Side-chain swaps in a nanobody against a UPF0033 domain-containing protein

Our target is a UPF0033 domain-containing protein, and the sequence we use may be just one domain of it: MSKPLHADAEWDAGDLGCGELVLDLRKRLRAMPGGVLKVVARDIGASEDLPAWCRLTGNELLAHDPDTTSFWIRSRS

The site spans two stretches of the target. One runs from loop residues A7 and D8 into a strand at A9, E10 and W11. The other is a helix carrying K27, R28, R30 and A31, followed by M32 and P33 in a loop. L37 contributes from another strand.

Our binder is a 124-residue nanobody, which starts as: QVQLVESGGGLVQTGDSLRLSCAASGRTSSVHGMGWFRQAPGKERELVAAIHVNLNMLYYADFAKGRFTISRDNAKNMLYLRMSSLKPEDTAVYYCAATTSEEFVLPEEDYDYWGQGTQVTVSS

A model of the two together, with the target as the first chain:
């Protein structure tokens, strides 16, 4: 994917662990229903945890860039 | 009431960098979002960048991505816009603005408080 993906906002989650990561992510997504958040998440478990969490909660993982540890997530409405 | 005062504008050359500052005072606890708008002569005021003050979520317009950085110093109630690789088309009056809305990527009519603006002029 060479073209920039659309995001309505960005958040750098740093090294937050998976439990804390998803709690802080949920808070942010609830503040932007229907919006797309670009999340930078450097925790090694994020690549498995965030897709699974999105499936469980109804949030939509639009894309994942492993080189920049970035995730584009659309908040459910 | 919230008061916003911009500074840091001026005349620069293409390729230069410039940092704009905005001092906020008054009842700032009701402010949930802050942003920078710009207006070039004959054009509508457009959102450049915004920040959600509590959640540290950032927004950049397409023309600003990779060149401009918005940041905030909560302790000093300061909002900044660092602009790099400036071009003549960045010439405009830049306004600091604040909103009490829970959303922060909003058009100008949904921002409640405004500074008087600071001129940025980029010569070739």
């Amino acid at each position: 994917m060479s073209k920039p993906l659309h995001a309505d906002a960005e958040w750098d989650a740093g090294d937050l662990g998976c439990g804390e990561l998803v709690l802080d992510l949920r808070k942010r997504l609830r503040a932007m229903p229907g919006g797309v958040l670009k999340v930078v998440a450097r925790d090694i478990g994020a690549s498995e945890d965030l897709p699974a969490w999105c499936r469980l909660t109804g949030n939509e993982l639009l894309a994942h860039d492993p080189d920049t540890t970035s995730f584009w997530i659309r908040s459910r409405s | 009431q919230v008061q916003l005062v911009e500074s840091g504008g001026g005349l620069v050359q293409t390729g230069d960098s410039l940092r704009l500052s905005c001092a906020a005072s008054g009842r700032t606890s009701s402010v949930h979002g802050m942003g920078w708008f710009r207006q070039a002569p004959g054009k509508e005021r457009e959102l450049v960048a915004a920040i959600h003050v509590n959640l540290n979520m950032l927004y950049y317009a397409d023309f600003a991505k990779g060149r401009f950085t918005i940041s905030r110093d909560n302790a000093k109630n300061m909002l900044y816009l660092r602009m790099s690789s400036l071009k003549p088309e960045d010439t405009a009056v830049y306004y600091c603005a604040a909103t009490t809305s829970e959303e922060f990527v909003l058009p100008e009519e949904d921002y409640d408080y405004w500074g008087q603006g600071t001129q940025v002029t980029v010569s070739s």

Numbering runs sequentially along each chain, with no antibody scheme. Every structure and outcome you will meet is computed, and none is measured.

At the start, the binder's CDR2 loop makes most of the contact. Its L55 rests against target K27 and R28, with a backbone hydrogen bond to R28. Its M57 lies against R28 and L37, and its L58 pairs backbone to backbone with E10. From CDR3, F104 leans on target A9. We compare each mutant with the best design so far, which we call the template. Swaps always refer to the binder.

1. We begin with L58Y and V105I together, and predicted binding goes down. In the template, L58 bonds to target E10 through its backbone, while V105 just grazes D8. The mutant cannot be placed on the target with confidence, so we have no new contacts to read. Both side chains grow, but we cannot say which swap is responsible.

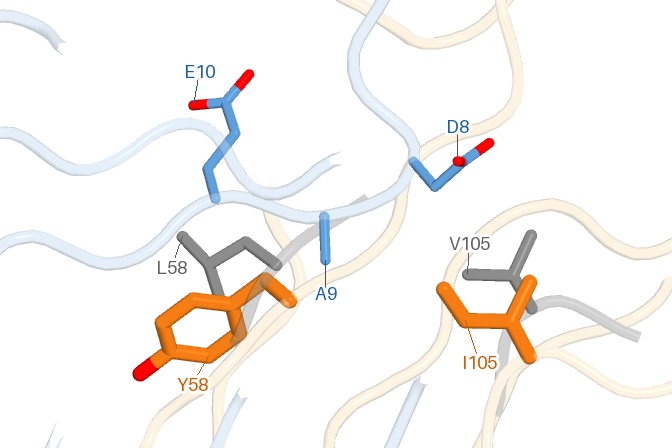
L58Y and V105I near target D8, A9 and E10, with old side chains gray, new ones orange and target residues blue. The close-ups each come from a single predicted structure, whose polar contacts are dashed; the text follows the consensus of the predictions, so the two can differ.

2. Next is M57L, which is predicted to bind worse than the template. Methionine lies against target R28 and L37, and with leucine the pose becomes uncertain. Leucine is similarly greasy, though branched and less flexible. The contacts do not explain why so mild a swap costs us in this setting.

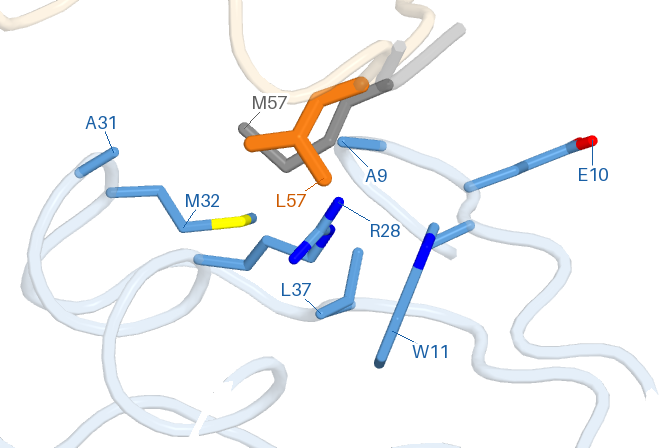
M57L beside target R28, M32 and L37.

3. The mutant with M57Y and V105Y is expected to bind less tightly than the template. Tyrosines replace both the methionine against target R28 and L37 and the valine at the edge of D8, and no reliable pose emerges. The rings may be too bulky, although their effects cannot be separated.

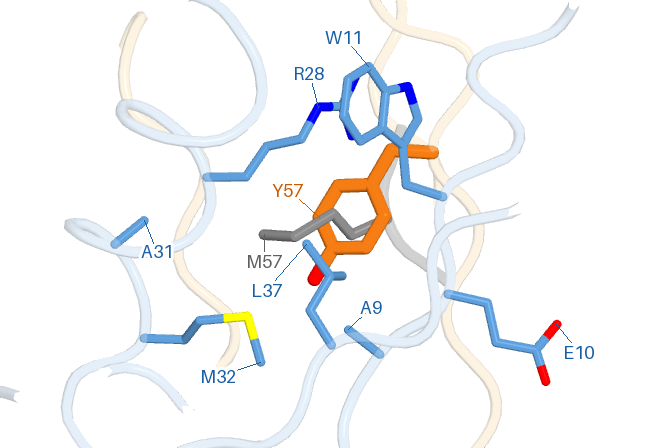
M57Y with target R28, M32 and L37.

4. After N56K and M57V, modelled binding deteriorates. N56 only brushes target E10 and W11. You might imagine a lysine there reaching the acid of E10, but we get no trustworthy pose to show it. Valine also shortens the side chain facing R28 and L37, so either swap could be the cause.

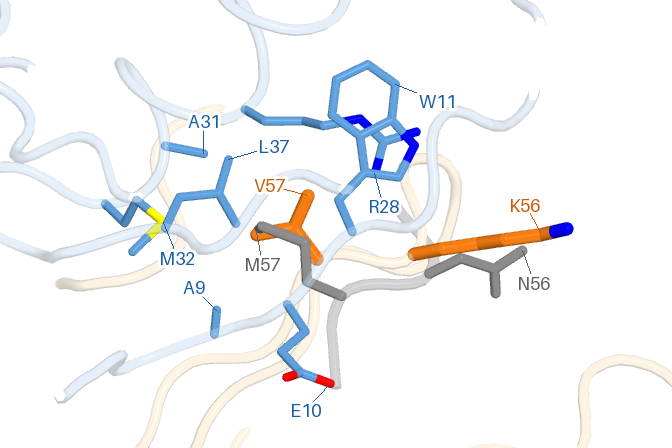
N56K and M57V near target E10, W11, R28 and L37.

5. With M57A alone, the prediction points downward. Alanine keeps only a methyl group where methionine reached target R28 and L37, and the binder's placement is again unclear. We can infer that this spot needs more nonpolar surface than alanine offers.

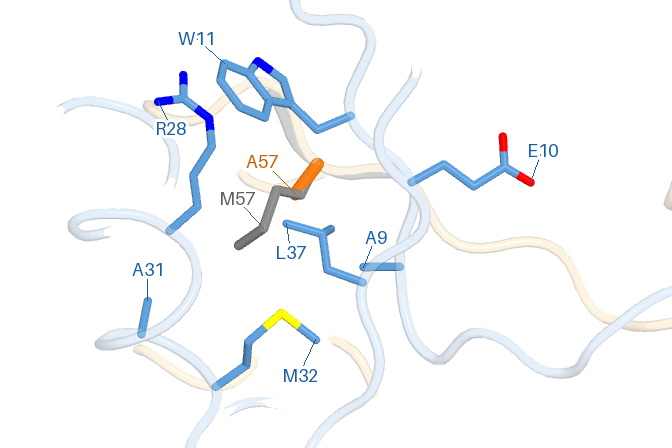
M57A, laid onto the earlier design's pose, near target R28, M32 and L37.

6. L55W comes out worse than the template in the prediction. Leucine sits against target K27 and R28, whose long stems offer nonpolar surface beneath their charged tips. Tryptophan could in principle lie along such stems, but it yields no dependable pose. Its broad, rigid ring may fit this part of the helix poorly.

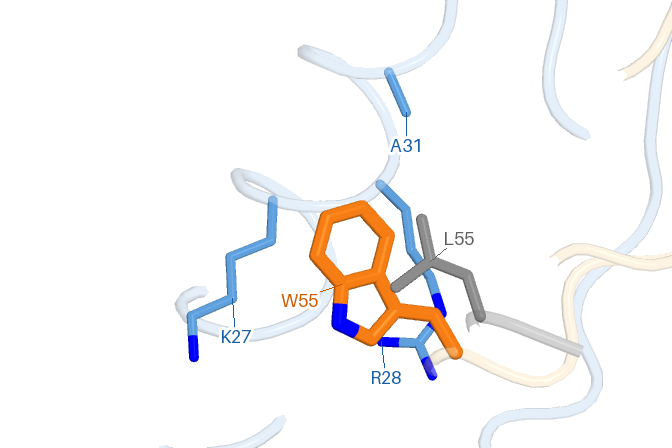
L55W beside target K27, R28 and A31.

7. The L58H mutant is predicted to hold the target less tightly. The template's hydrogen bond from L58 to target E10 uses backbone atoms, which histidine also has, yet the pose is left unresolved. Perhaps the leucine side chain helps keep CDR2 in shape, though the contacts cannot tell us.

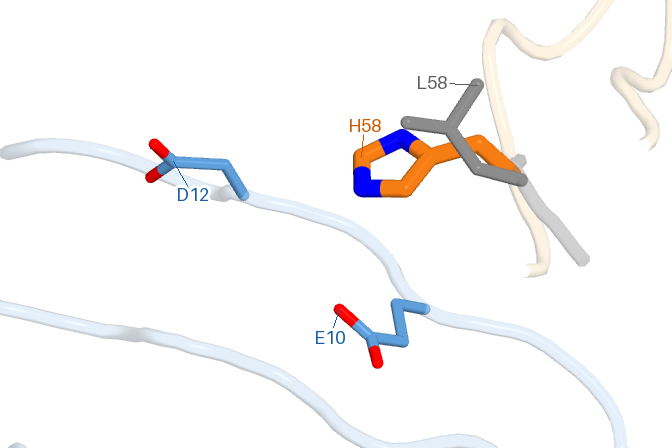
L58H near target E10 and D12.

8. Following M57I, computed binding weakens. Isoleucine is hydrophobic, but it branches right beside the backbone, and no convincing pose replaces the one with methionine against target R28 and L37. Greasiness alone appears insufficient here.

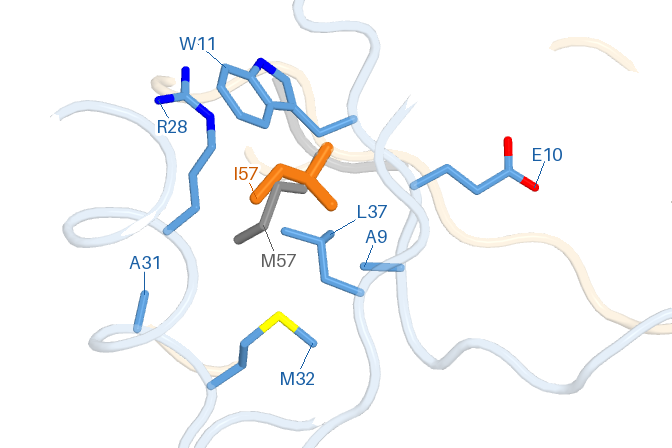
M57I, laid onto the earlier design's pose, with target R28, M32 and L37.

9. Now take L55I with M57G: the predicted direction is down. The first swap reshapes the side chain against target K27 and R28, and the second removes the one against R28 and L37. The mutant has no well-defined placement. Lost packing and a looser loop are plausible causes, but neither swap is isolated.

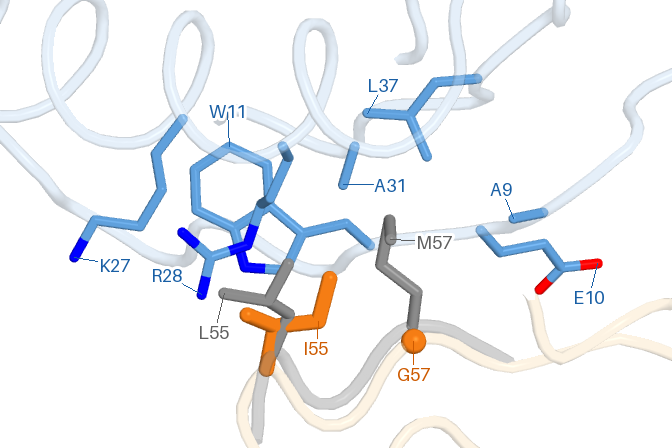
L55I and M57G, laid onto the earlier design's pose, near target K27, R28 and L37.

10. For N56G, the computed verdict is worse than the template. The asparagine hardly meets target E10 and W11, yet with glycine we lose any credible pose. Such light contact does not account for that, so N56 may instead support the shape of CDR2. The starting design remains our template.

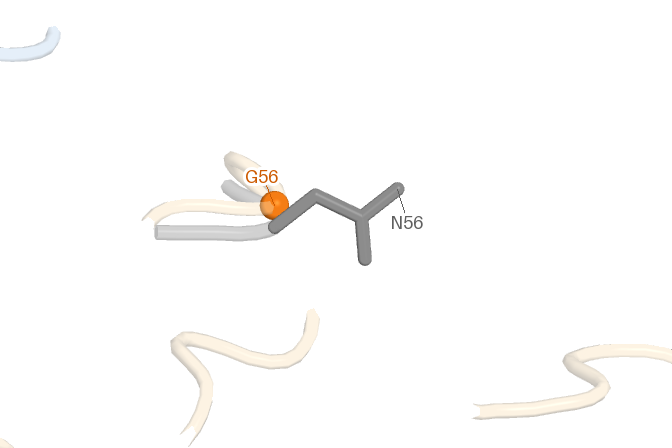
N56G, with no target residue close enough to be drawn.

11. The E103K mutant is predicted to bind far more tightly than the template. The glutamate, in CDR3, has no lasting contact with the target. Lysine lies against target A31 and hydrogen-bonds to the backbone of R30. Other binder residues engage too: M57 meets M32, Y59 meets D8, and F104 pairs backbone to backbone with A31. The end of a helix exposes carbonyl oxygens that tend to disfavor an acid, so removing the glutamate and covering A31 may let both loops settle. We carry E103K forward.

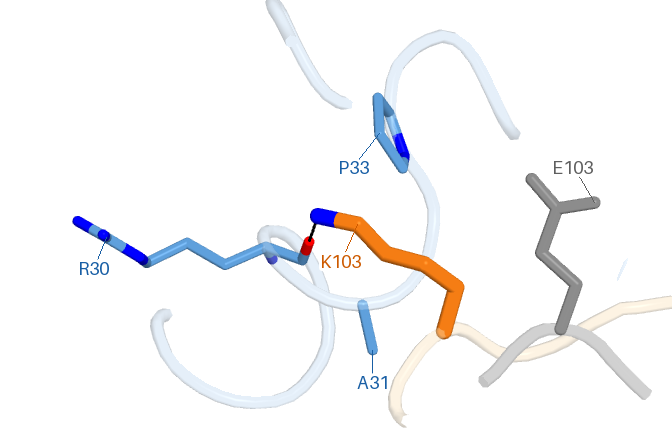
E103K beside target R30, A31 and P33.

12. After L106K, modelled binding improves. Leucine only skims target D8, and a hydrocarbon has little to offer an acid. Lysine forms a salt bridge with D8 and a hydrogen bond to its backbone, which probably explains the gain. L106K joins the template.

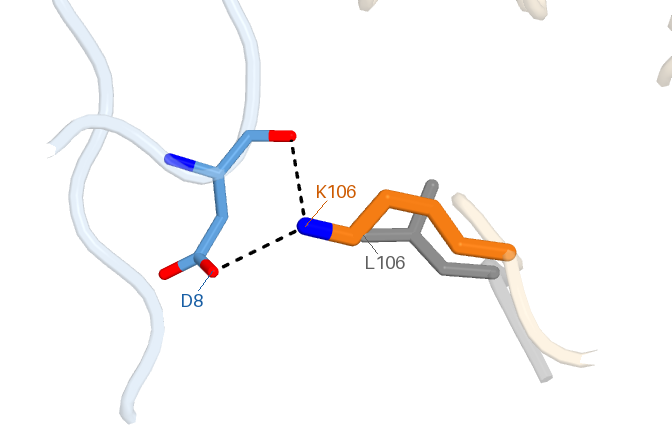
L106K next to target D8.

13. With M57L and T99S together, predicted binding goes up. In the current template, M57 touches target A9, R28 and M32, whereas leucine nestles against R28 and L37. Position 99 makes no consistent target contact as either threonine or serine. Recall that M57L alone did worse in the starting design. The two new lysines may now hold the binder where leucine fits, or T99S may help indirectly. We cannot divide the credit, and both swaps go forward.

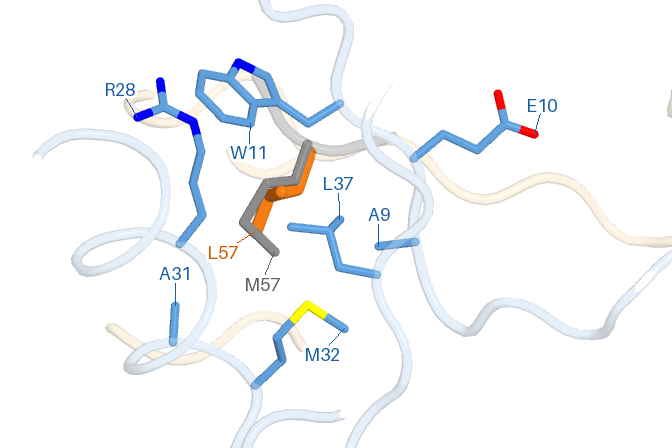
M57L among target A9, R28, M32 and L37.

14. L55K with L57H is computed to be far worse than the template. Both leucines lie against target R28, with L57 also reaching L37, and the mutant has no pose we can trust. Lysine brings positive charge toward K27 and R28, while histidine brings a polar ring to a greasy contact. Either could be responsible.

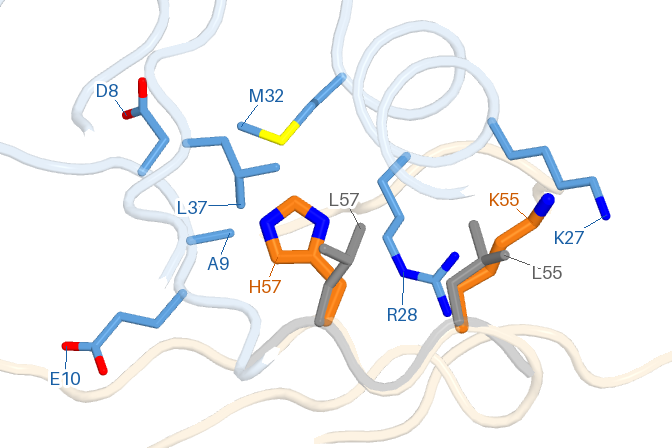
L55K and L57H, laid onto the earlier design's pose, near target K27, R28 and L37.

15. The L55V mutant is expected to bind far less tightly. Yet valine keeps both the packing against target R28 and the backbone hydrogen bond, and binder L57 even gains contact with A9. The contacts do not explain this large loss. Possibly the shorter side chain covers R28 less well.

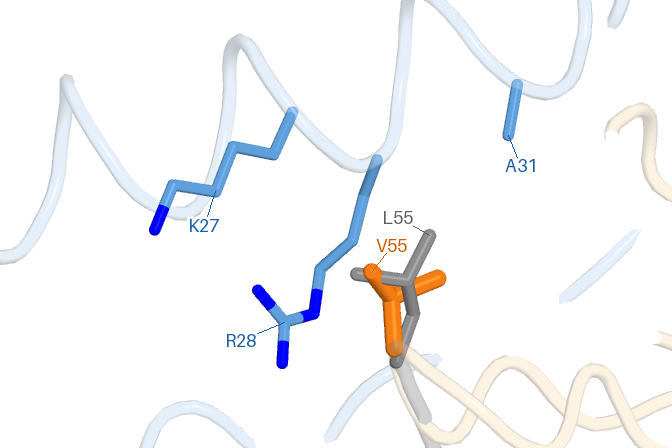
L55V beside target K27, R28 and A31.

16. After L55F and F104I, predicted binding deteriorates sharply. Phenylalanine at 55 keeps leucine's contacts with target R28 and spreads onto K27 and A31. Isoleucine at 104 keeps the backbone bond to A31 but loses the ring's contact with A9. Meanwhile, binder K103 gives up its bond to R30 and touches P33. Uncovering A9 may matter, or the larger residue at 55 may shift the binder, and this mutant cannot distinguish the two.

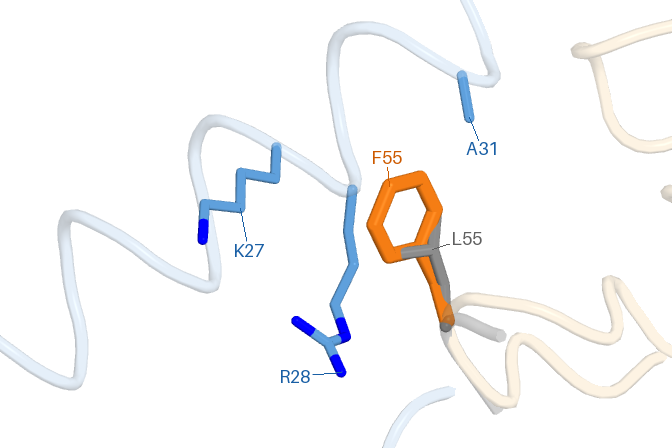
L55F with target K27, R28 and A31.

17. With K103L, predicted binding stays about level. Leucine still rests against target A31 but cannot make lysine's hydrogen bond to the R30 backbone. That bond and the positive charge therefore look dispensable, suggesting that the earlier gain came largely from removing the acid or covering A31. The template keeps K103.

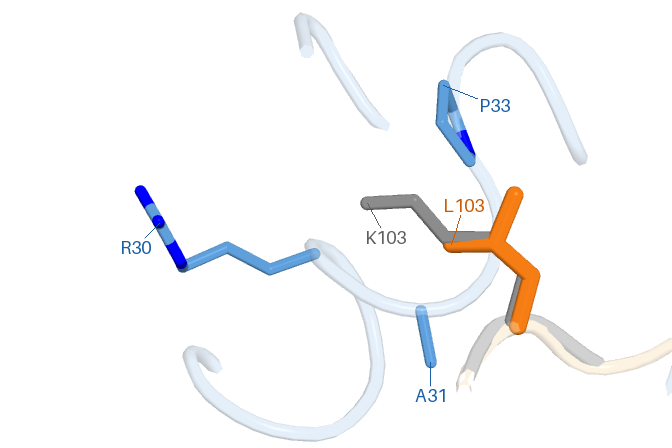
K103L beside target R30, A31 and P33.

18. L57N is predicted to be far worse than the template. Asparagine still touches target R28 but loses L37. It resembles leucine in shape while ending in a polar amide, so we infer that this spot needs a hydrophobic tip. The template keeps L57.

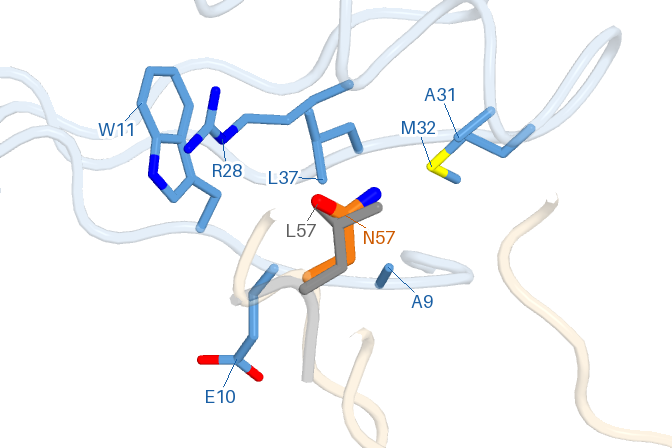
L57N near target R28 and L37.

The best design overall carries M57L, T99S, E103K and L106K. It has a confidently modelled interface and is predicted to bind far better than the start: QVQLVESGGGLVQTGDSLRLSCAASGRTSSVHGMGWFRQAPGKERELVAAIHVNLNLLYYADFAKGRFTISRDNAKNMLYLRMSSLKPEDTAVYYCAASTSEKFVKPEEDYDYWGQGTQVTVSS

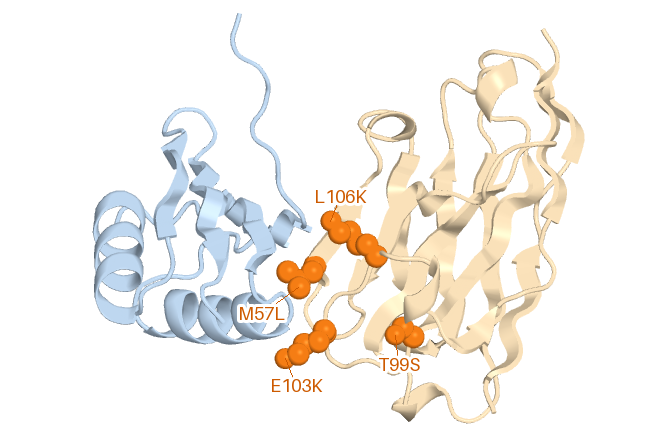
The whole final complex, with the target pale blue, the binder pale orange and side chains that differ from the start as orange spheres.

So what does this target want from a binder? In CDR2, the predictions favor leucine at 55 against target R28, and a medium-sized hydrophobic side chain at 57 between R28 and L37. Leucine serves at 57 in the company of S99, K103 and K106, although it does worse than methionine in the starting design. The predictions also favor keeping N56 and L58, the latter pairing its backbone with target E10. Y59 lies against D8, but is never varied.

In CDR3, they favor lysine or leucine at 103 to cover target A31, and lysine at 106 to pair with D8. F104 touches A9 and bonds to the backbone of A31, and is worth keeping, though it is never swapped alone.

They argue against glutamate at 103, against alanine, isoleucine or asparagine at 57, against valine or tryptophan at 55, and against glycine at 56 or histidine at 58. In short, the predictions favor closely fitted nonpolar side chains around the target's R28 and L37, no acid at the end of its helix, and a positive charge beside its D8.